Designing a minibinder against a PEGA domain-containing protein

The target is a PEGA domain-containing protein from Candidatus Bathyarchaeota, possibly a single domain of it. The site spans strands and loops, with aromatic and aliphatic patches, exposed backbone and several charged side chains.

Target sequence: MINQDAKARIAGQIIDEKGVPVGGVMITCDGEENRTLFDGSYKFDDLEPGPHIIEIALEGYGIQRREIEAREGGESTLDFHLEPEAGDAKIYGYVLDKVTGEPARTGGSLYMYRLTSNRSISFDPETGYFEVVHLPPGTYTLWTSVLGYEDEKKTVVVEEGDERRTDFLIRKAEIEPPLG

Starting binder, 67 residues: NKYEYTLKILEAIRNRFLFQLKVIKEAVEEQGGSYKKLYEEYKEEYPNMEKFYKENKKKALEELKKQ

Computed backbone of the complex, before any changes:
């Protein structure tokens, strides 16, 4: 008799508050580490049947810990829907062309990040306005990624209840002419 | 529309991955070897992410044309 059928599997997906799968998230099963793939999926194979502790920790989202009973010879699905930690600080500002002072209308985003924990931030195409609200105190790095423009990175420190203005005056990137 | 939403999510997945790679690469340059393992993991996954993106984008666009 081969005892491989006695082993269990746990798998699932991690999705953020905007419905986007979150890759690169550290996840553990009874302390054994893995990371989610780019599509937010994870798995733990060859588990003993019985209870297991699944824990994820992503900076800005807190620690989530769940217990799940793994069945002999089966797969148990455990999905996580992340919600950012909440506070009362705000970062806001405008993304504008450095030369014209007008909004950059070519499309793009800001990213607010801490290494692998990042959130995209939209700005209003008519005004360049962006905001991120309900932030806990901390140090935040924002980085523009706007088509046709050089990236600009700024680090902002916010305290409890701060409303911190941070504008981005971005330069158009040098673009080689298309082959004519 | 389900397929338009799918396309939006695909772009978000790819953009998030590329941005994470950019940040991790900078962390290796600034802080060295403690981030090299993470950087290599992302580099190994890059072709899989691109294949996933291209295949699913093609499928979603084809389905959108039927509507």
């Amino acid at each position: 008799m081969i005892n491989q059928d006695a082993k269990a599997r746990i798998a699932g997906q991690i999705i953020d508050e905007k419905g986007v799968p979150v890759g690169g998230v550290m996840i553990t099963c009874d302390g054994e580490e893995n990371r989610t793939l780019f599509d937010g999926s994870y798995k733990f194979d060859d588990l003993e049947p019985g209870p297991h502790i699944i824990e994820i920790a992503l900076e800005g989202y807190g620690i989530q810990r769940r217990e799940i009973e793994a069945r002999e010879g089966g797969e148990s699905t455990l999905d996580f829907h992340l919600e950012p930690e909440a506070g009362d600080a705000k970062i806001y500002g405008y993304v504008l062309d450095k030369v014209t002072g007008e909004p950059a209308r070519t499309g793009g985003s800001l990213y607010m990040y801490r290494l692998t924990s990042n959130r995209s931030i939209s700005f209003d195409p008519e005004t360049g306005y962006f905001e991120v609200v309900h932030l806990p105190p901390g140090t935040y790095t924002l980085w523009t990624s706007v088509l046709g423009y050089e990236d600009e990175k700024k680090t902002v420190v916010v305290e409890e209840g701060d409303e911190r203005r941070t504008d981005f005056l971005i330069r158009k990137a040098e673009i080689e002419p298309p082959l004519g | 529309n389900k397929y338009e939403y799918t396309l939006k999510i695909l772009e978000a997945i790819r953009n998030r991955f590329l941005f994470q790679l950019k940040v991790i690469k900078e962390a290796v340059e600034e802080q060295g070897g403690s981030y090299k393992k993470l950087y290599e993991e992302y580099k190994e996954e890059y072709p899989n992410m691109e294949k996933f993106y291209k295949e699913n984008k093609k499928k979603a666009l084809e389905e959108l044309k039927k509507q």

The binder meets the site with two helices. Helix 1 runs from the target's Val20 and Pro21 to its Trp143 and Lys153, while helix 2 lies against its Arg35, Phe38, Leu115 and Thr116. All structures and binding effects here are computed and would need confirming by experiment. Each step makes substitutions in the working design, the best so far, and is compared with it.

In the computational model, do L21F and F52W tighten or loosen the complex? They tighten the modelled complex, and both enter the working design. On the binder's helix 2, Trp52 rests against the target's Phe38 as Phe52 did, perhaps covering it better with a larger ring. Binder position 21, on helix 1, has no lasting target contact before or after. Since the substitutions come together, neither can take the credit alone.

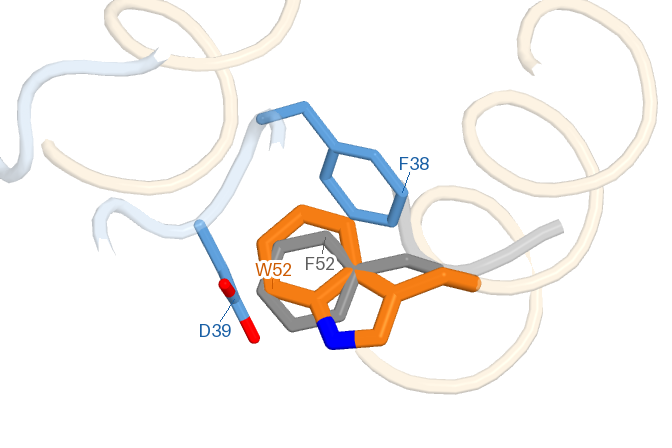
F52W beside the target's Phe38 and Asp39, with the old side chain gray, the new one orange and target residues blue. These views use one predicted model apiece and draw its polar contacts as dashes; only those that persist from model to model count as bonds in the text.

Do I24T, E26L, L38K and M49W weaken the interaction with the target? Yes, the predicted interaction is much weaker, and they are set aside. The binder's Leu26 still touches the target's Trp143 but cannot keep glutamate's salt bridge to Lys153, and binder position 24 loses the target's Thr116. The new Lys38 trades packing against the target's Arg35 and Leu115 for a salt bridge to its Glu59, while the new Trp49 stays on its Phe38. The binder's Arg16 also loses a hydrogen bond to the target backbone, so the cost may be spread widely.

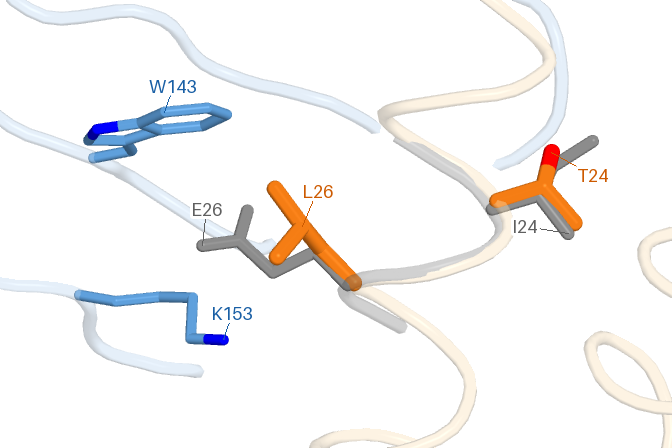
E26L and I24T with the target's Trp143 and Lys153, the old binder laid onto the new pose.

Is the variant with E26A and L38A expected to keep, gain or lose binding? It is expected to lose a great deal, so the working design stands. Alanine is too short to replace either Glu26 against the target's Trp143 and Lys153 or Leu38 against its Arg35 and Leu115. The binder's Arg16 and Gln20 also lose hydrogen bonds to the target backbone, which suggests that trimming these outer contacts unsettles the middle of the interface.

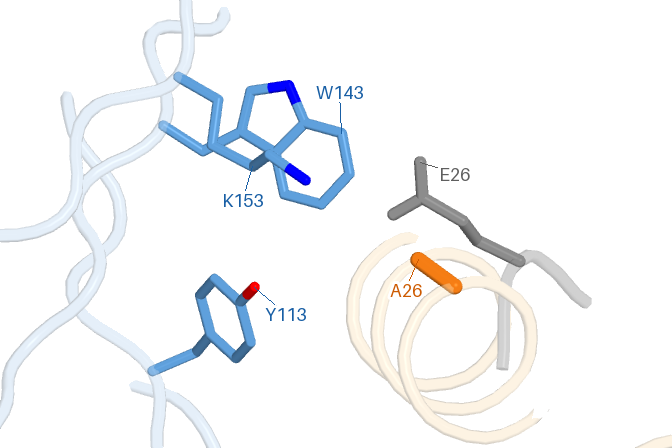
E26A with the target's Tyr113, Trp143 and Lys153.

What would you expect F19Y and E26V to do to the strength of binding, if anything? They are predicted to weaken it greatly and are dropped. The binder's Phe19, on helix 1, nestles among the target's Tyr111, Tyr113, Asn118 and Trp143. Tyrosine keeps only Tyr111 of these and hydrogen-bonds to the target's Ser145, as though the ring shifts to accommodate its hydroxyl. The binder's Val26 reaches Trp143 but has no charge to offer Lys153.

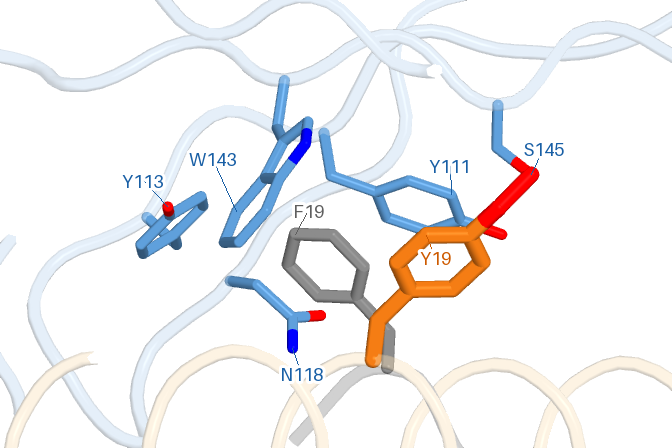
F19Y among the target's Tyr111, Tyr113, Asn118, Trp143 and Ser145.

Could I13A and F19S cost the binder some of its grip? Yes, the predicted grip loosens sharply, and neither is kept. The binder's Ile13 had covered the target's Pro21 and Phe38, and its Phe19 had filled the aromatic pocket. The variant cannot be placed reliably on the target, so its contacts are unknown, but lost hydrophobic bulk along helix 1 is a plausible cause.

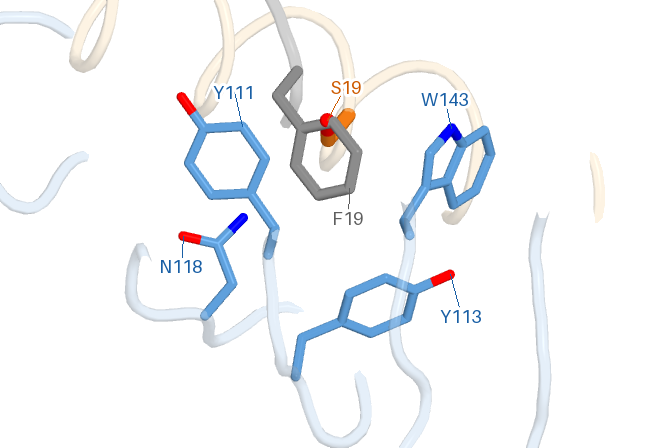
F19S with the target's Tyr111, Tyr113, Asn118 and Trp143.

In the model, do A12L, I13E, F17Q and E30D tighten or loosen the complex? They loosen the modelled complex severely, leaving no dependable bound structure, and are discarded. On the binder's helix 1, Ala12 had touched the target's Val20, Ile13 and Phe17 had leaned on its Phe38, and Glu30 had only grazed its Lys153. Charged or polar groups probably suit the nonpolar Phe38 patch poorly, though leucine might also crowd Val20.

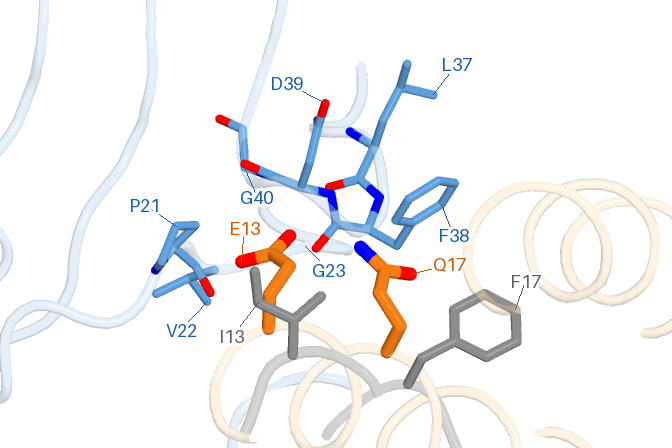
I13E and F17Q near the target's Pro21, Leu37 and Phe38, the variant laid onto the earlier design's pose.

Do K2E and Q20G weaken the interaction? Yes, the computed interaction is far weaker, and the working design is unchanged. The binder's Lys2 had no stable target contact, whereas its Gln20 hydrogen-bonded to the backbone of the target's Gly23 and Thr116. Glycine removes that side chain and tends to destabilize helices, making it the likelier cause, although the variant yields no trustworthy structure to check.

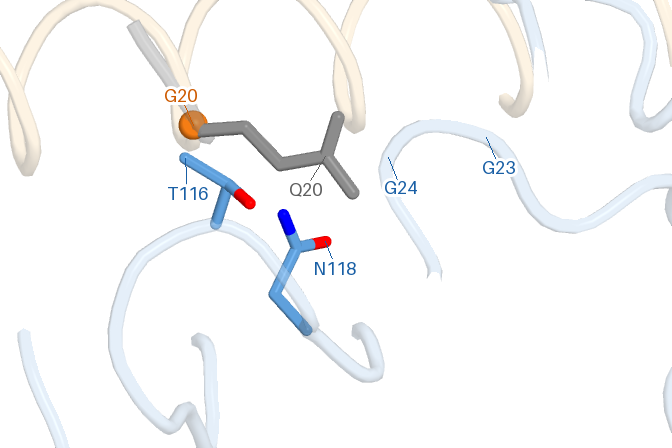
Q20G with the target's Gly23, Gly24, Thr116 and Asn118.

Is the variant with Q31E, Y35H, K36L and E50M expected to keep, gain or lose binding? It is expected to gain binding, and all four substitutions join the working design. On helix 2, the binder's His35 lies against the target's Leu115 just as tyrosine did. Binder positions 31, 36 and 50 make no persistent target contact in either version, so the contacts do not explain the gain.

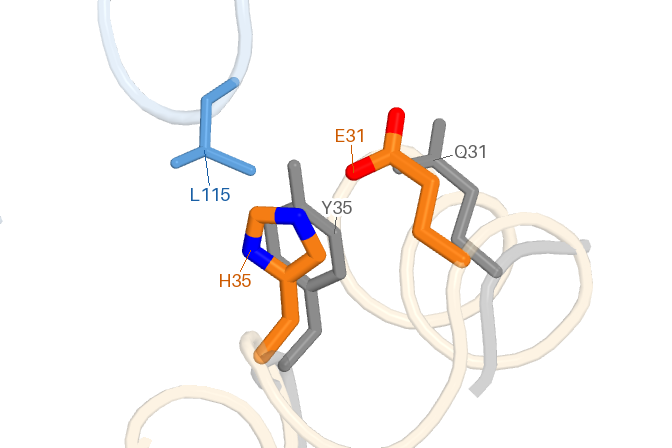
Y35H and Q31E with the target's Leu115.

What should I9Q and F19Y do to binding strength, if anything? They are predicted to reduce it greatly and are left behind. On helix 1, the binder's Ile9 had packed against the target's Val20, which glutamine merely brushes. The new Tyr19 keeps the target's Tyr111 and Trp143 but loses Tyr113 and Asn118, and the binder's His35 and Leu38 come off the target's Leu115. Tyrosine again seems a poorer fit than phenylalanine, though neither step tests it alone.

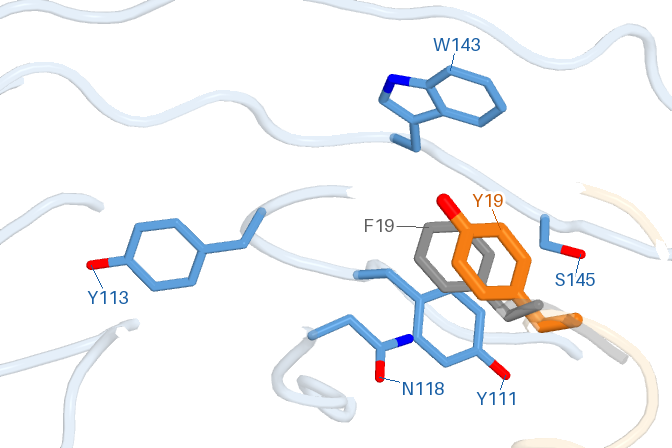
F19Y with the target's Tyr111, Tyr113, Asn118, Trp143 and Ser145.

Could R16K and Q20R cost the binder some of its hold on the target? Yes, the predicted hold is far looser, with no reliable placement, and both are rejected. The binder's Arg16 had formed a salt bridge with the target's Asp16, hydrogen-bonded to its Pro21 backbone and Asn118, and rested on its Val22. Lysine keeps the charge but may be unable to reproduce the network of arginine's broad guanidinium group. Arginine at binder position 20 may likewise be too long for glutamine's bonds to the target backbone.

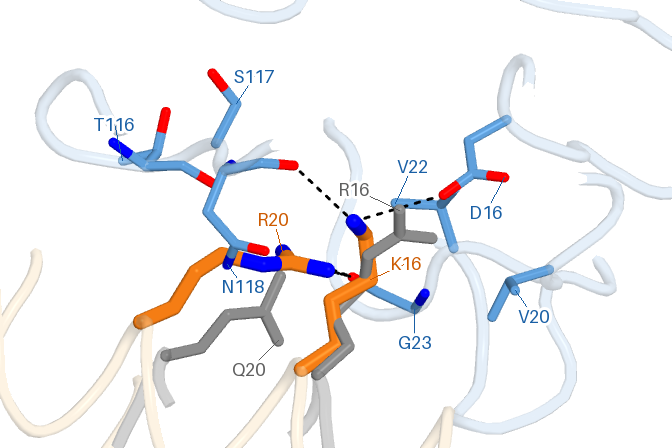
R16K and Q20R with the target's Asp16, Val22, Gly23, Thr116 and Asn118.

In the model, do R16H and N48Y tighten or loosen the complex? They loosen the modelled complex considerably and are not carried forward. The binder's His16 hydrogen-bonds to the target's Gly23 backbone and Asn118, but the salt bridge to Asp16 is gone, as is the binder's packing on the target's Val20. Binder position 48 only skims the target's Phe38 either way. Helix 2 gains contacts with the target's Arg35 and Leu37, apparently too little to compensate.

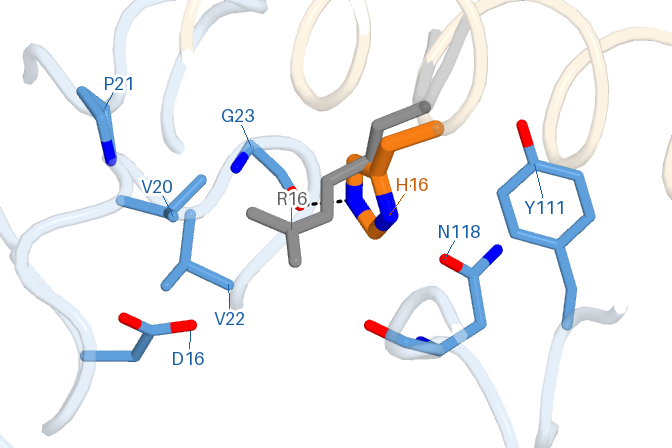
R16H with the target's Asp16, Pro21, Gly23 and Asn118.

Do R16Y and F17R weaken the interaction? Yes, they greatly weaken the predicted interaction, so the working design stays. No bound arrangement can be trusted, leaving only the old contacts to reason from. Tyrosine lacks the charge that paired with the target's Asp16, and arginine puts a charge where a nonpolar ring met the target's Phe38. Either could be responsible.

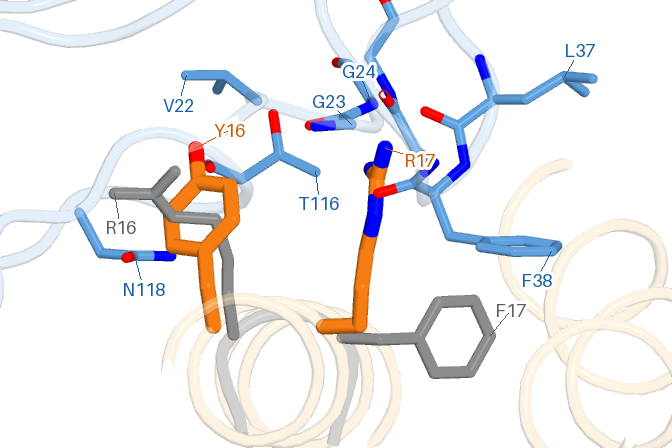
R16Y and F17R near the target's Val22, Gly23, Phe38 and Asn118, the variant laid onto the earlier design's pose.

Is the variant with I9Q, E26W, N48V and W52I expected to keep, gain or lose binding? It is expected to lose heavily and is set aside. Its position on the target is uncertain. Tryptophan cannot replace the salt bridge from the binder's Glu26 to the target's Lys153, but the loss of Ile9 against the target's Val20 and of Trp52 against its Phe38 may matter too.

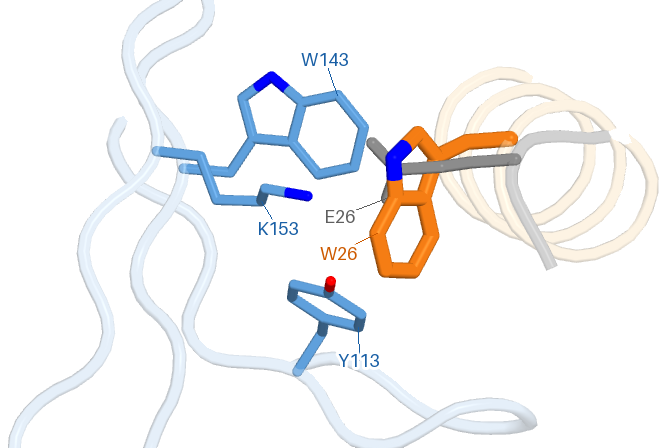
E26W with the target's Tyr113, Trp143 and Lys153.

What would you expect I9Y, F19M, E26R and Y42L to do to binding? They are predicted to weaken it sharply, and none is kept. The binder's Arg26 brings a positive charge near the target's Lys153, probably turning attraction into repulsion. The new Met19 touches the target's Tyr111 and Trp143 but misses Tyr113 and Asn118. Binder position 9 moves from the target's Val20 to Pro21, and binder positions 20 and 42 both lose the target's Thr116.

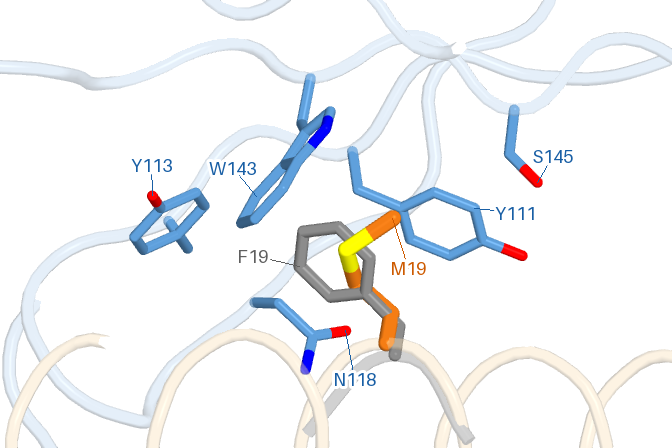
F19M with the target's Tyr111, Tyr113, Asn118, Trp143 and Ser145.

Could Y46K and N48I cost the binder some of its grip? No, the predicted grip tightens, and both enter the working design. Before and after, binder position 46 has no settled target contact and position 48 only grazes the target's Phe38. Elsewhere on helix 2, Glu45 gains a salt bridge to the target's Arg35 and packing against its Leu37, and the binder's Tyr42 meets Arg35 as its Leu38 leaves it. The substitutions may help indirectly by reseating the helix, though similar contacts did not rescue the variant with R16H and N48Y.

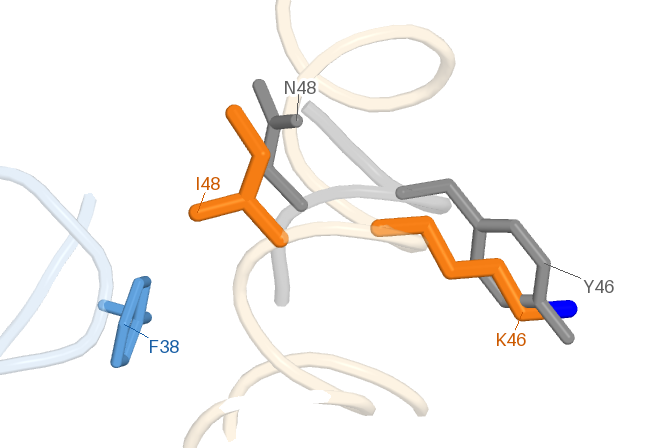
N48I and Y46K with the target's Phe38.

The best design overall carries L21F, Q31E, Y35H, K36L, Y46K, N48I, E50M and F52W. It is predicted to bind far better than the start, with a confidently modelled interface.

Final sequence: NKYEYTLKILEAIRNRFLFQFKVIKEAVEEEGGSHLKLYEEYKEEKPIMMKWYKENKKKALEELKKQ

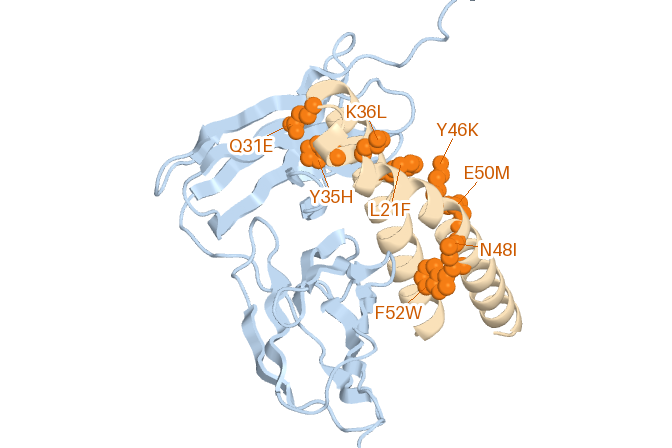
The whole final complex, with the target pale blue, the binder pale orange and side chains that differ from the start as orange spheres.

The predictions favor preserving the contact face of helix 1, although every step changes several residues and individual roles remain inferences. Binder position 16 suits arginine, which reaches the target's Asp16 and Pro21 backbone. Position 19 suits phenylalanine, in the target pocket of Tyr111, Tyr113, Asn118 and Trp143, and position 20 suits glutamine, bonded to the target backbone at Gly23 and Thr116. The binder's Glu26 and Lys22 complement the target's Lys153 and Asp151, while nonpolar side chains at binder positions 9, 12, 13 and 23 cover hydrophobic patches.

On helix 2, the favored design sets Met49 and Trp52 against the target's Phe38, His35 and Leu38 against its Leu115, and Glu41, Tyr42 and Glu45 around its Arg35. The predicted gains come from substitutions on this helix and at positions outside the interface. The predictions argue against replacing the binder's Arg16, Phe19 or Gln20, even with similar residues, against removing or reversing the charge of its Glu26, and against putting polar or charged side chains at its positions 13 and 17, beside the target's Phe38.